Biochemist: The target is ribosomal protein uS15 from Pseudothermotoga lettingae: MNQEEKKKIIEQFRINEKDTGSAEVQVAILTARIRHLTEHLKAHPKDFHSRRGLMKMVGRRRKLLRYLRKSNPESYKSLIEKLNLRG

The starting design is a 94-residue minibinder: SNLTEEEFQDFVDEGLDQFREIAEDVVEDLKKEFKASGDDSDKVVRRLVKKGKKIITKRFGKVIKRLVKKAGDPALAKELKKREKKFLKLLFGN

Folding the sequences together gives this model.
């Protein structure tokens, strides 16, 4: 994912003008990265290193989603819908 | 047992955390096995992925059984099996 794509995601999901690293933004960035890597792995099934990296990103996203579910349930629900996620 | 919605979701989160740990371990083992084979064929890769999927599914089943027993709530089994299917699809594709 390039810097321009990352910047667009930050602008779309930031919770205020100063937000560059909220759980919402981090989850959105991770979701884009996970989707890009999943497509890569379809074309490159031999890339076990990146497949392990996929699991690390999934783990980081899960921690953030768990945090949001407990700290701000309404933001969690909105984020899940916007990103088309199910937990 | 009567779990609150929050307690139920905590058990689901625990299950998904253990699923990820197991998957990371198995994928690392497959990576090592692939490197050690010295064989870069698509057939070897397909065999390793099939082997990994089987091992992961067996270990996920053990996690589900253990957590359902700890929670005392059979509804957890259905939810974790649903999440298992989504997780395997994410990790290995179609």

What does the site look like?

Structural biologist: It is mostly helical and positively charged, with target K46, R51, R52, R62, R66, R69 and K70 alongside the hydrophobic F48 and M55. Every structure and outcome here is computed rather than measured.

Biochemist: Is D to E at position 17 of the binder worth it?

Structural biologist: Probably not; binding is predicted to fall sharply. D17, in the binder's first helix, forms a salt bridge with target R66, but with glutamate the complex cannot be modelled reliably. The charge is unchanged, so the extra length may be at fault.

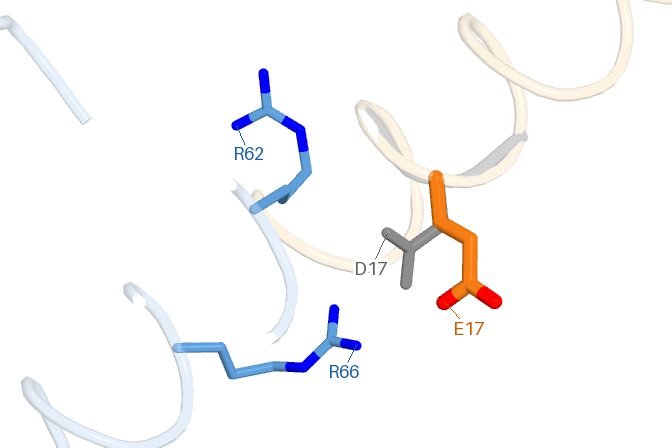
D to E at position 17, overlaid on the earlier pose, with the old side chain gray, the new one orange, and target R62 and R66 blue. Each close-up shows one of several predicted models, with close polar atoms joined by dashes; the text goes by what most predictions agree on, which may be fewer bonds.

Biochemist: Predict the consequence of E to I at position 24.

Structural biologist: Probably no change in engagement. This first-helix glutamate rests against target M55. Isoleucine also reaches target R52, but binder V27 loses its contact with that arginine, perhaps cancelling any benefit.

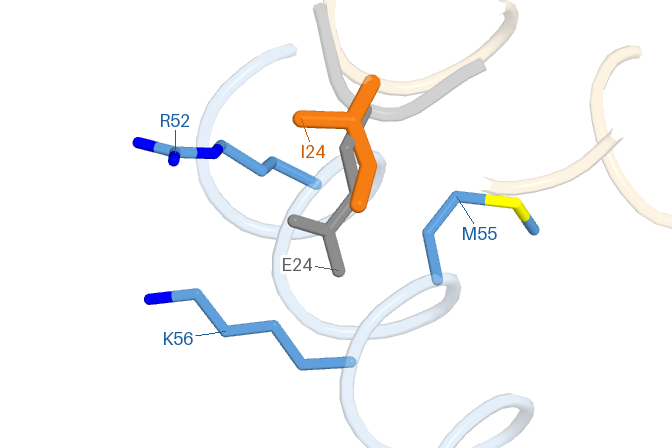
E to I at position 24, with target R52, M55 and K56.

Biochemist: With L to D at position 16 and D to Q at position 42, is binding tighter or looser?

Structural biologist: Looser, by prediction. In the first helix, D16 keeps leucine's contact with target R62 and adds a salt bridge. In the second, Q42 only grazes target K46, where aspartate makes a salt bridge. Either mutation could be responsible.

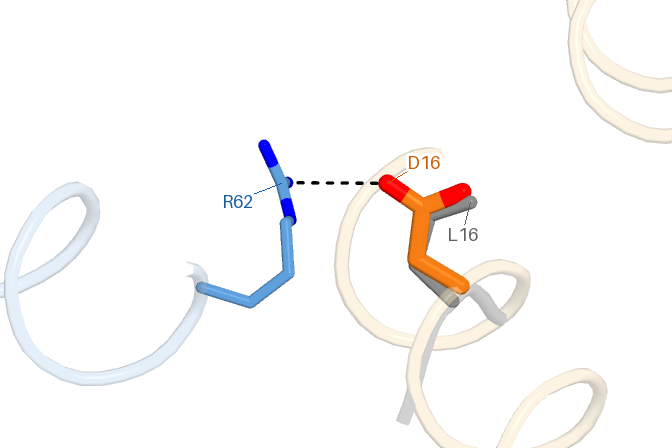
L to D at position 16, with target R62.

Biochemist: Is L to D at position 30 likely to strengthen binding?

Structural biologist: No, it is expected to weaken it. Both side chains meet target F48 from the first helix, but a carboxylate is presumably a poorer partner for an aromatic ring. Binder V27 also loses touch with target R52.

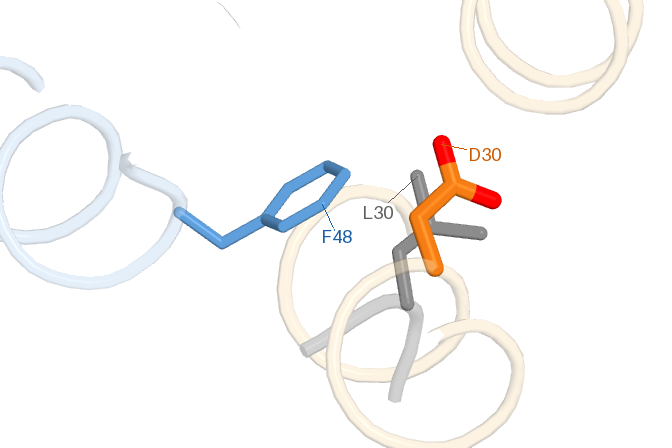
L to D at position 30, with target F48.

Biochemist: Do F to L at position 34 and F to N at position 87 strengthen or weaken the complex?

Structural biologist: Neither, in the prediction. First-helix L34 keeps target F48 but loses K46. Third-helix N87 only brushes target M55 and V58, whereas phenylalanine sits against M55. Contacts shift elsewhere too, including loss of the salt bridge from binder D42 to target K46, yet the pair seems tolerated.

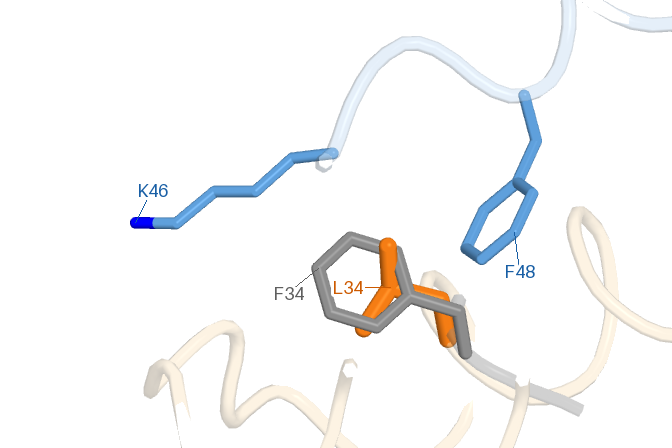
F to L at position 34, with target K46 and F48.

Biochemist: Is Q to Y at position 9 worthwhile?

Structural biologist: Probably not; predicted binding drops. Q9, early in the first helix, lies against target R69, which tyrosine hardly reaches. Binder A23 also loses target M55, and new third-helix contacts apparently fail to compensate.

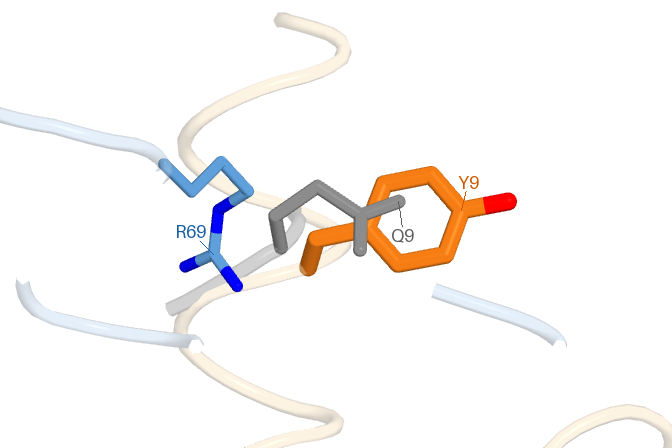
Q to Y at position 9, with target R69.

Biochemist: What do you predict for L to K at position 91?

Structural biologist: Much weaker engagement is expected. L91, in the third helix, nestles against target R51 and M55, with a backbone hydrogen bond to R51. The lysine variant has no dependable bound arrangement, plausibly because it replaces hydrophobic packing with a positive charge beside an arginine.

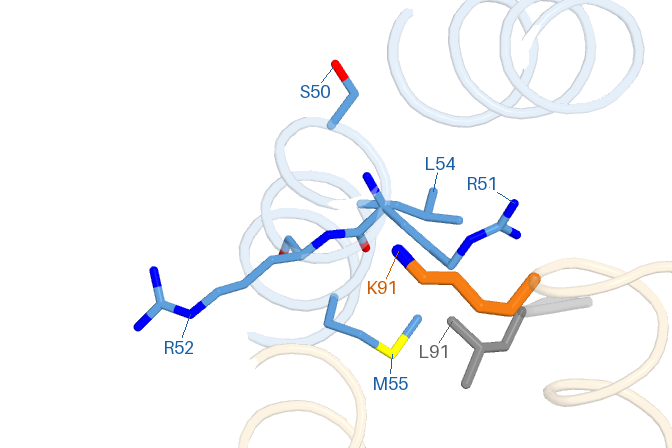
L to K at position 91, overlaid on the earlier pose, with target R51, L54 and M55.

Biochemist: Does K to W at position 31 make binding tighter or looser?

Structural biologist: Far looser, as modelled. First-helix K31 leans on target F48, and tryptophan touches both F48 and H49. The contacts don't explain the loss, though the ring may be too bulky here.

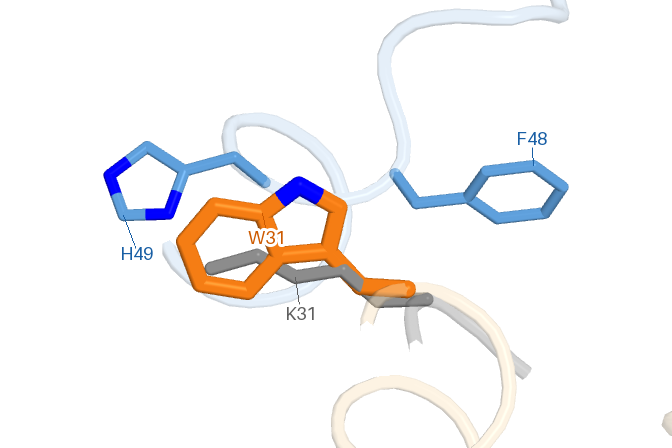
K to W at position 31, with target F48 and H49.

Biochemist: Is K to G at position 31 likely to strengthen binding?

Structural biologist: Yes, a gain is predicted, and this variant replaces the starting design as the current lead. Glycine gives up most of the contact with target F48, while binder E24 gains target K56 and binder F92 gains target R51. Given the tryptophan result, less bulk here may let the binder settle better elsewhere.

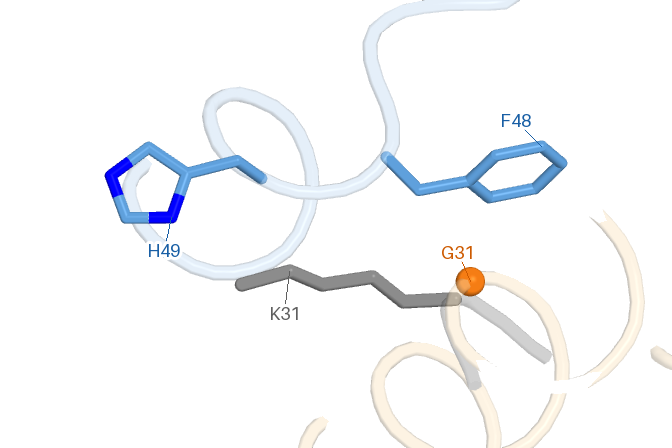
K to G at position 31, with target F48 and H49.

Biochemist: On that background, do E to I at position 24 and K to R at position 82 strengthen or weaken the complex?

Structural biologist: They are predicted to do neither, so they aren't kept. In the current lead, E24 touches target R52, M55 and K56 and pairs its charge with R52. Isoleucine retains only the packing with R52 and M55. Third-helix position 82 goes from no consistent contact to skimming target G87.

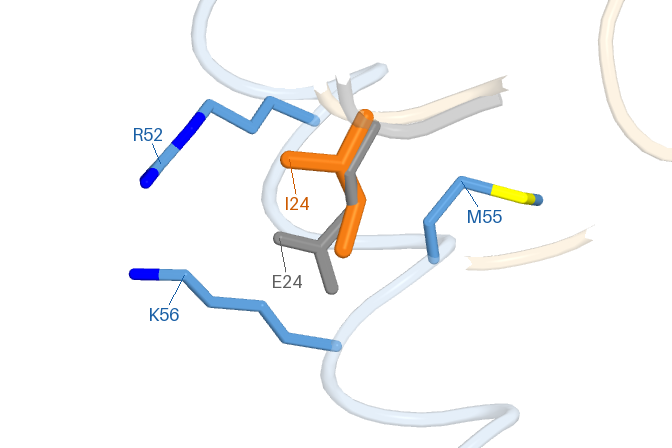
E to I at position 24, with target R52, M55 and K56.

Biochemist: What about D to T at position 13? Worth it?

Structural biologist: Probably not; a large fall in binding is predicted. First-helix D13 forms salt bridges with target R66 and R69, and the threonine variant cannot be placed with confidence. Those arginines likely need a negative partner.

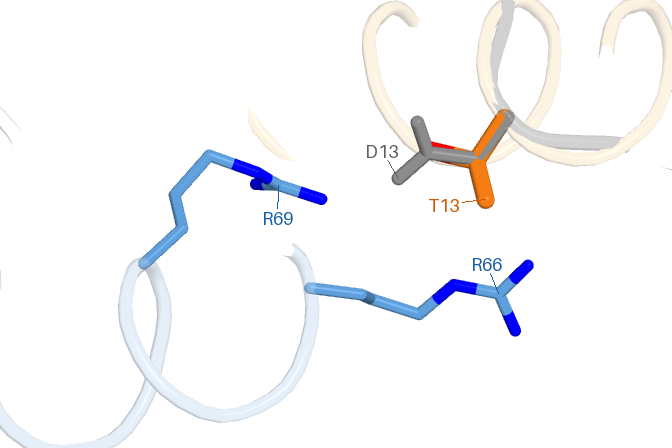
D to T at position 13, overlaid on the earlier pose, with target R66 and R69.

Biochemist: Predict the effect of L to A at position 16 with S to E at position 41.

Structural biologist: Predicted engagement is far weaker. Alanine still touches target R62, but offers less surface than leucine. In a binder loop, S41 grazes target K46, while glutamate finds no lasting partner. Reduced packing could matter, but the two effects can't be separated.

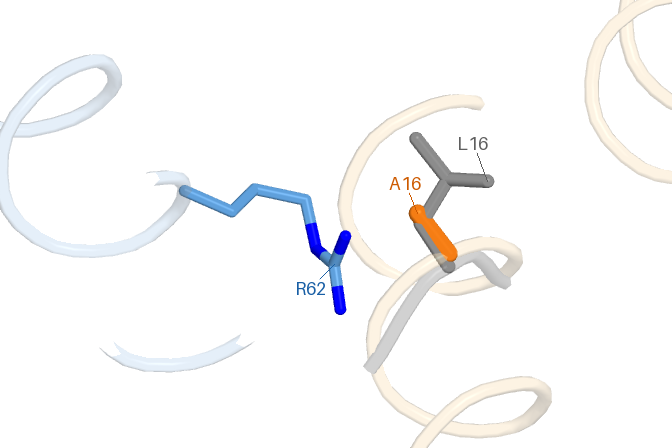
L to A at position 16, with target R62.

Biochemist: With E to D at position 28, does the variant bind more tightly or loosely than the current lead?

Structural biologist: Neither; it is expected to bind about as well. Either acid reaches from the first helix to lie against target R52 and form a salt bridge, so length seems unimportant here. E28 stays.

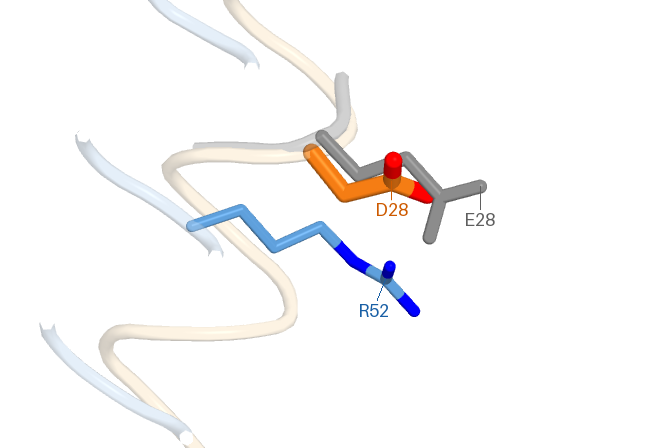
E to D at position 28, with target R52.

Biochemist: Is E to I at position 24 with F to L at position 87 likely to strengthen binding?

Structural biologist: Yes, predicted binding improves, and both mutations join the current lead. I24 keeps target R52 and M55, giving up the salt bridge and K56. L87 leaves target M55 and just brushes V58. Binder F19 now meets M55 and binder L90 meets target I34, while binder Q9 and R20 ease off R69 and M55, respectively. Since I24 looks neutral in earlier variants, repacking around L87 may be responsible, but that mutation never appears alone.

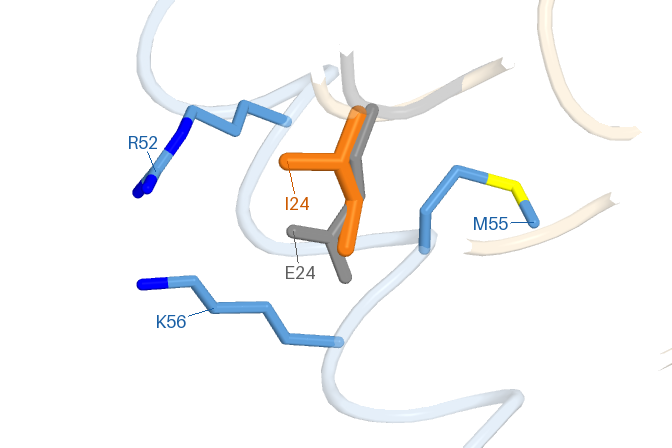
E to I at position 24, with target R52, M55 and K56.

Biochemist: Does R to V at position 20 strengthen or weaken the complex?

Structural biologist: It is predicted to strengthen it, making this the current lead. First-helix R20 makes only glancing contact with target M55, G59 and R62, whereas valine sits against M55 and G59. Binder D13 gains a salt bridge to R62, and binder I24 reaches target K56. A compact hydrophobic group probably suits this patch better than a long cation among target arginines.

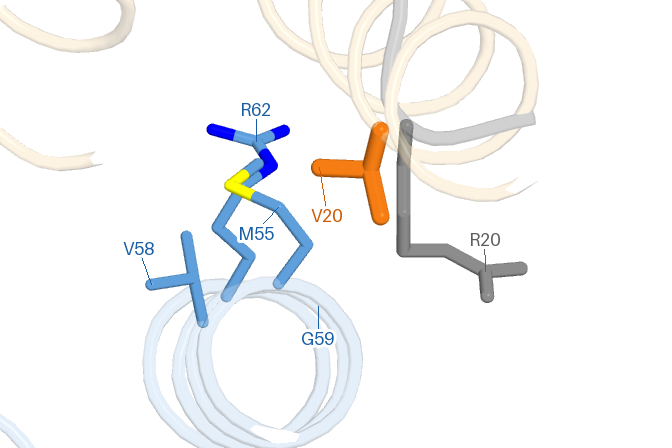
R to V at position 20, with target M55, V58, G59 and R62.

Biochemist: Are I to D at position 24 and V to E at position 27 worth making?

Structural biologist: Probably not; computed binding falls steeply. D24 gains a salt bridge to target R52 but loses M55 and K56. E27, a helical turn away, contacts target R51 and R52 as valine does. Charge pairing apparently can't replace the nonpolar packing, though neither mutation can be blamed individually.

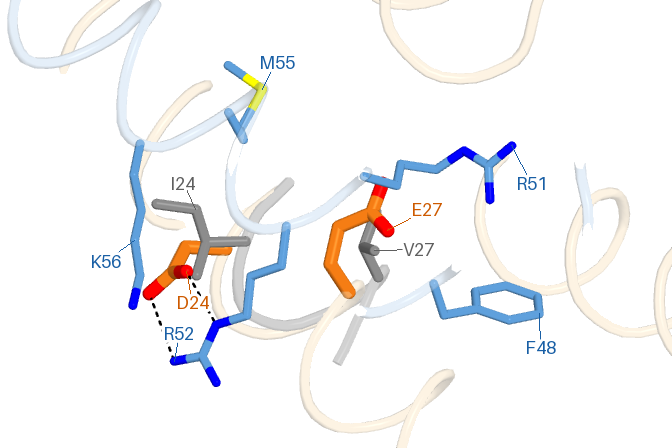
I to D at position 24 and V to E at position 27, with target R51, R52, M55 and K56.

Biochemist: Which design comes out best overall?

Structural biologist: The one combining K to G at position 31, E to I at position 24, F to L at position 87 and R to V at position 20. Its interface is confidently modelled, and its predicted binding is far better than the starting design's.

Its sequence is: SNLTEEEFQDFVDEGLDQFVEIAIDVVEDLGKEFKASGDDSDKVVRRLVKKGKKIITKRFGKVIKRLVKKAGDPALAKELKKREKKLLKLLFGN

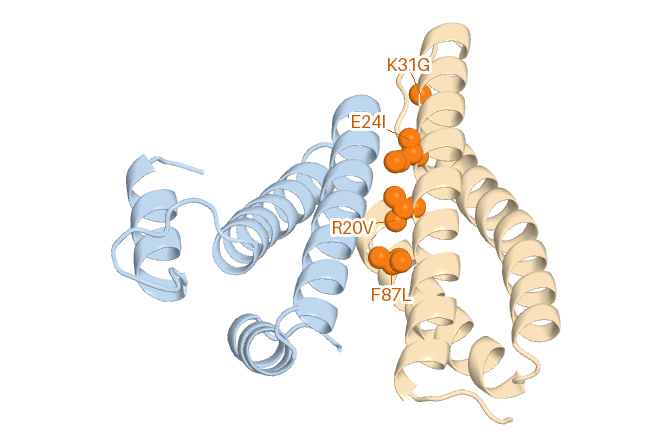
The final complex, with the target pale blue, the binder pale orange, and side chains that differ from the start as orange spheres.

Biochemist: So what does this target want from a binder?

Structural biologist: The predictions favor acids facing its basic residues, especially aspartates at binder positions 13 and 17 against target R62, R66 and R69. Binder D10 pairs with target R69 and K70, binder D40 and D42 with target K46, and either acid serves at position 28.

They also favor nonpolar packing: binder V20, I24 and L91 around target M55, binder L30 on target F48, and probably binder L16 and V27 along the arginine side chains. Glycine is preferred at position 31, and leucine works at 87 alongside I24.

They disfavor a longer acid at 17, losing the charge at 13, tyrosine at 9, tryptophan at 31, and charges at 30, at 91, or at 24 and 27 together. Even on this positive surface, an extra acid is not expected to help where it displaces hydrophobic packing.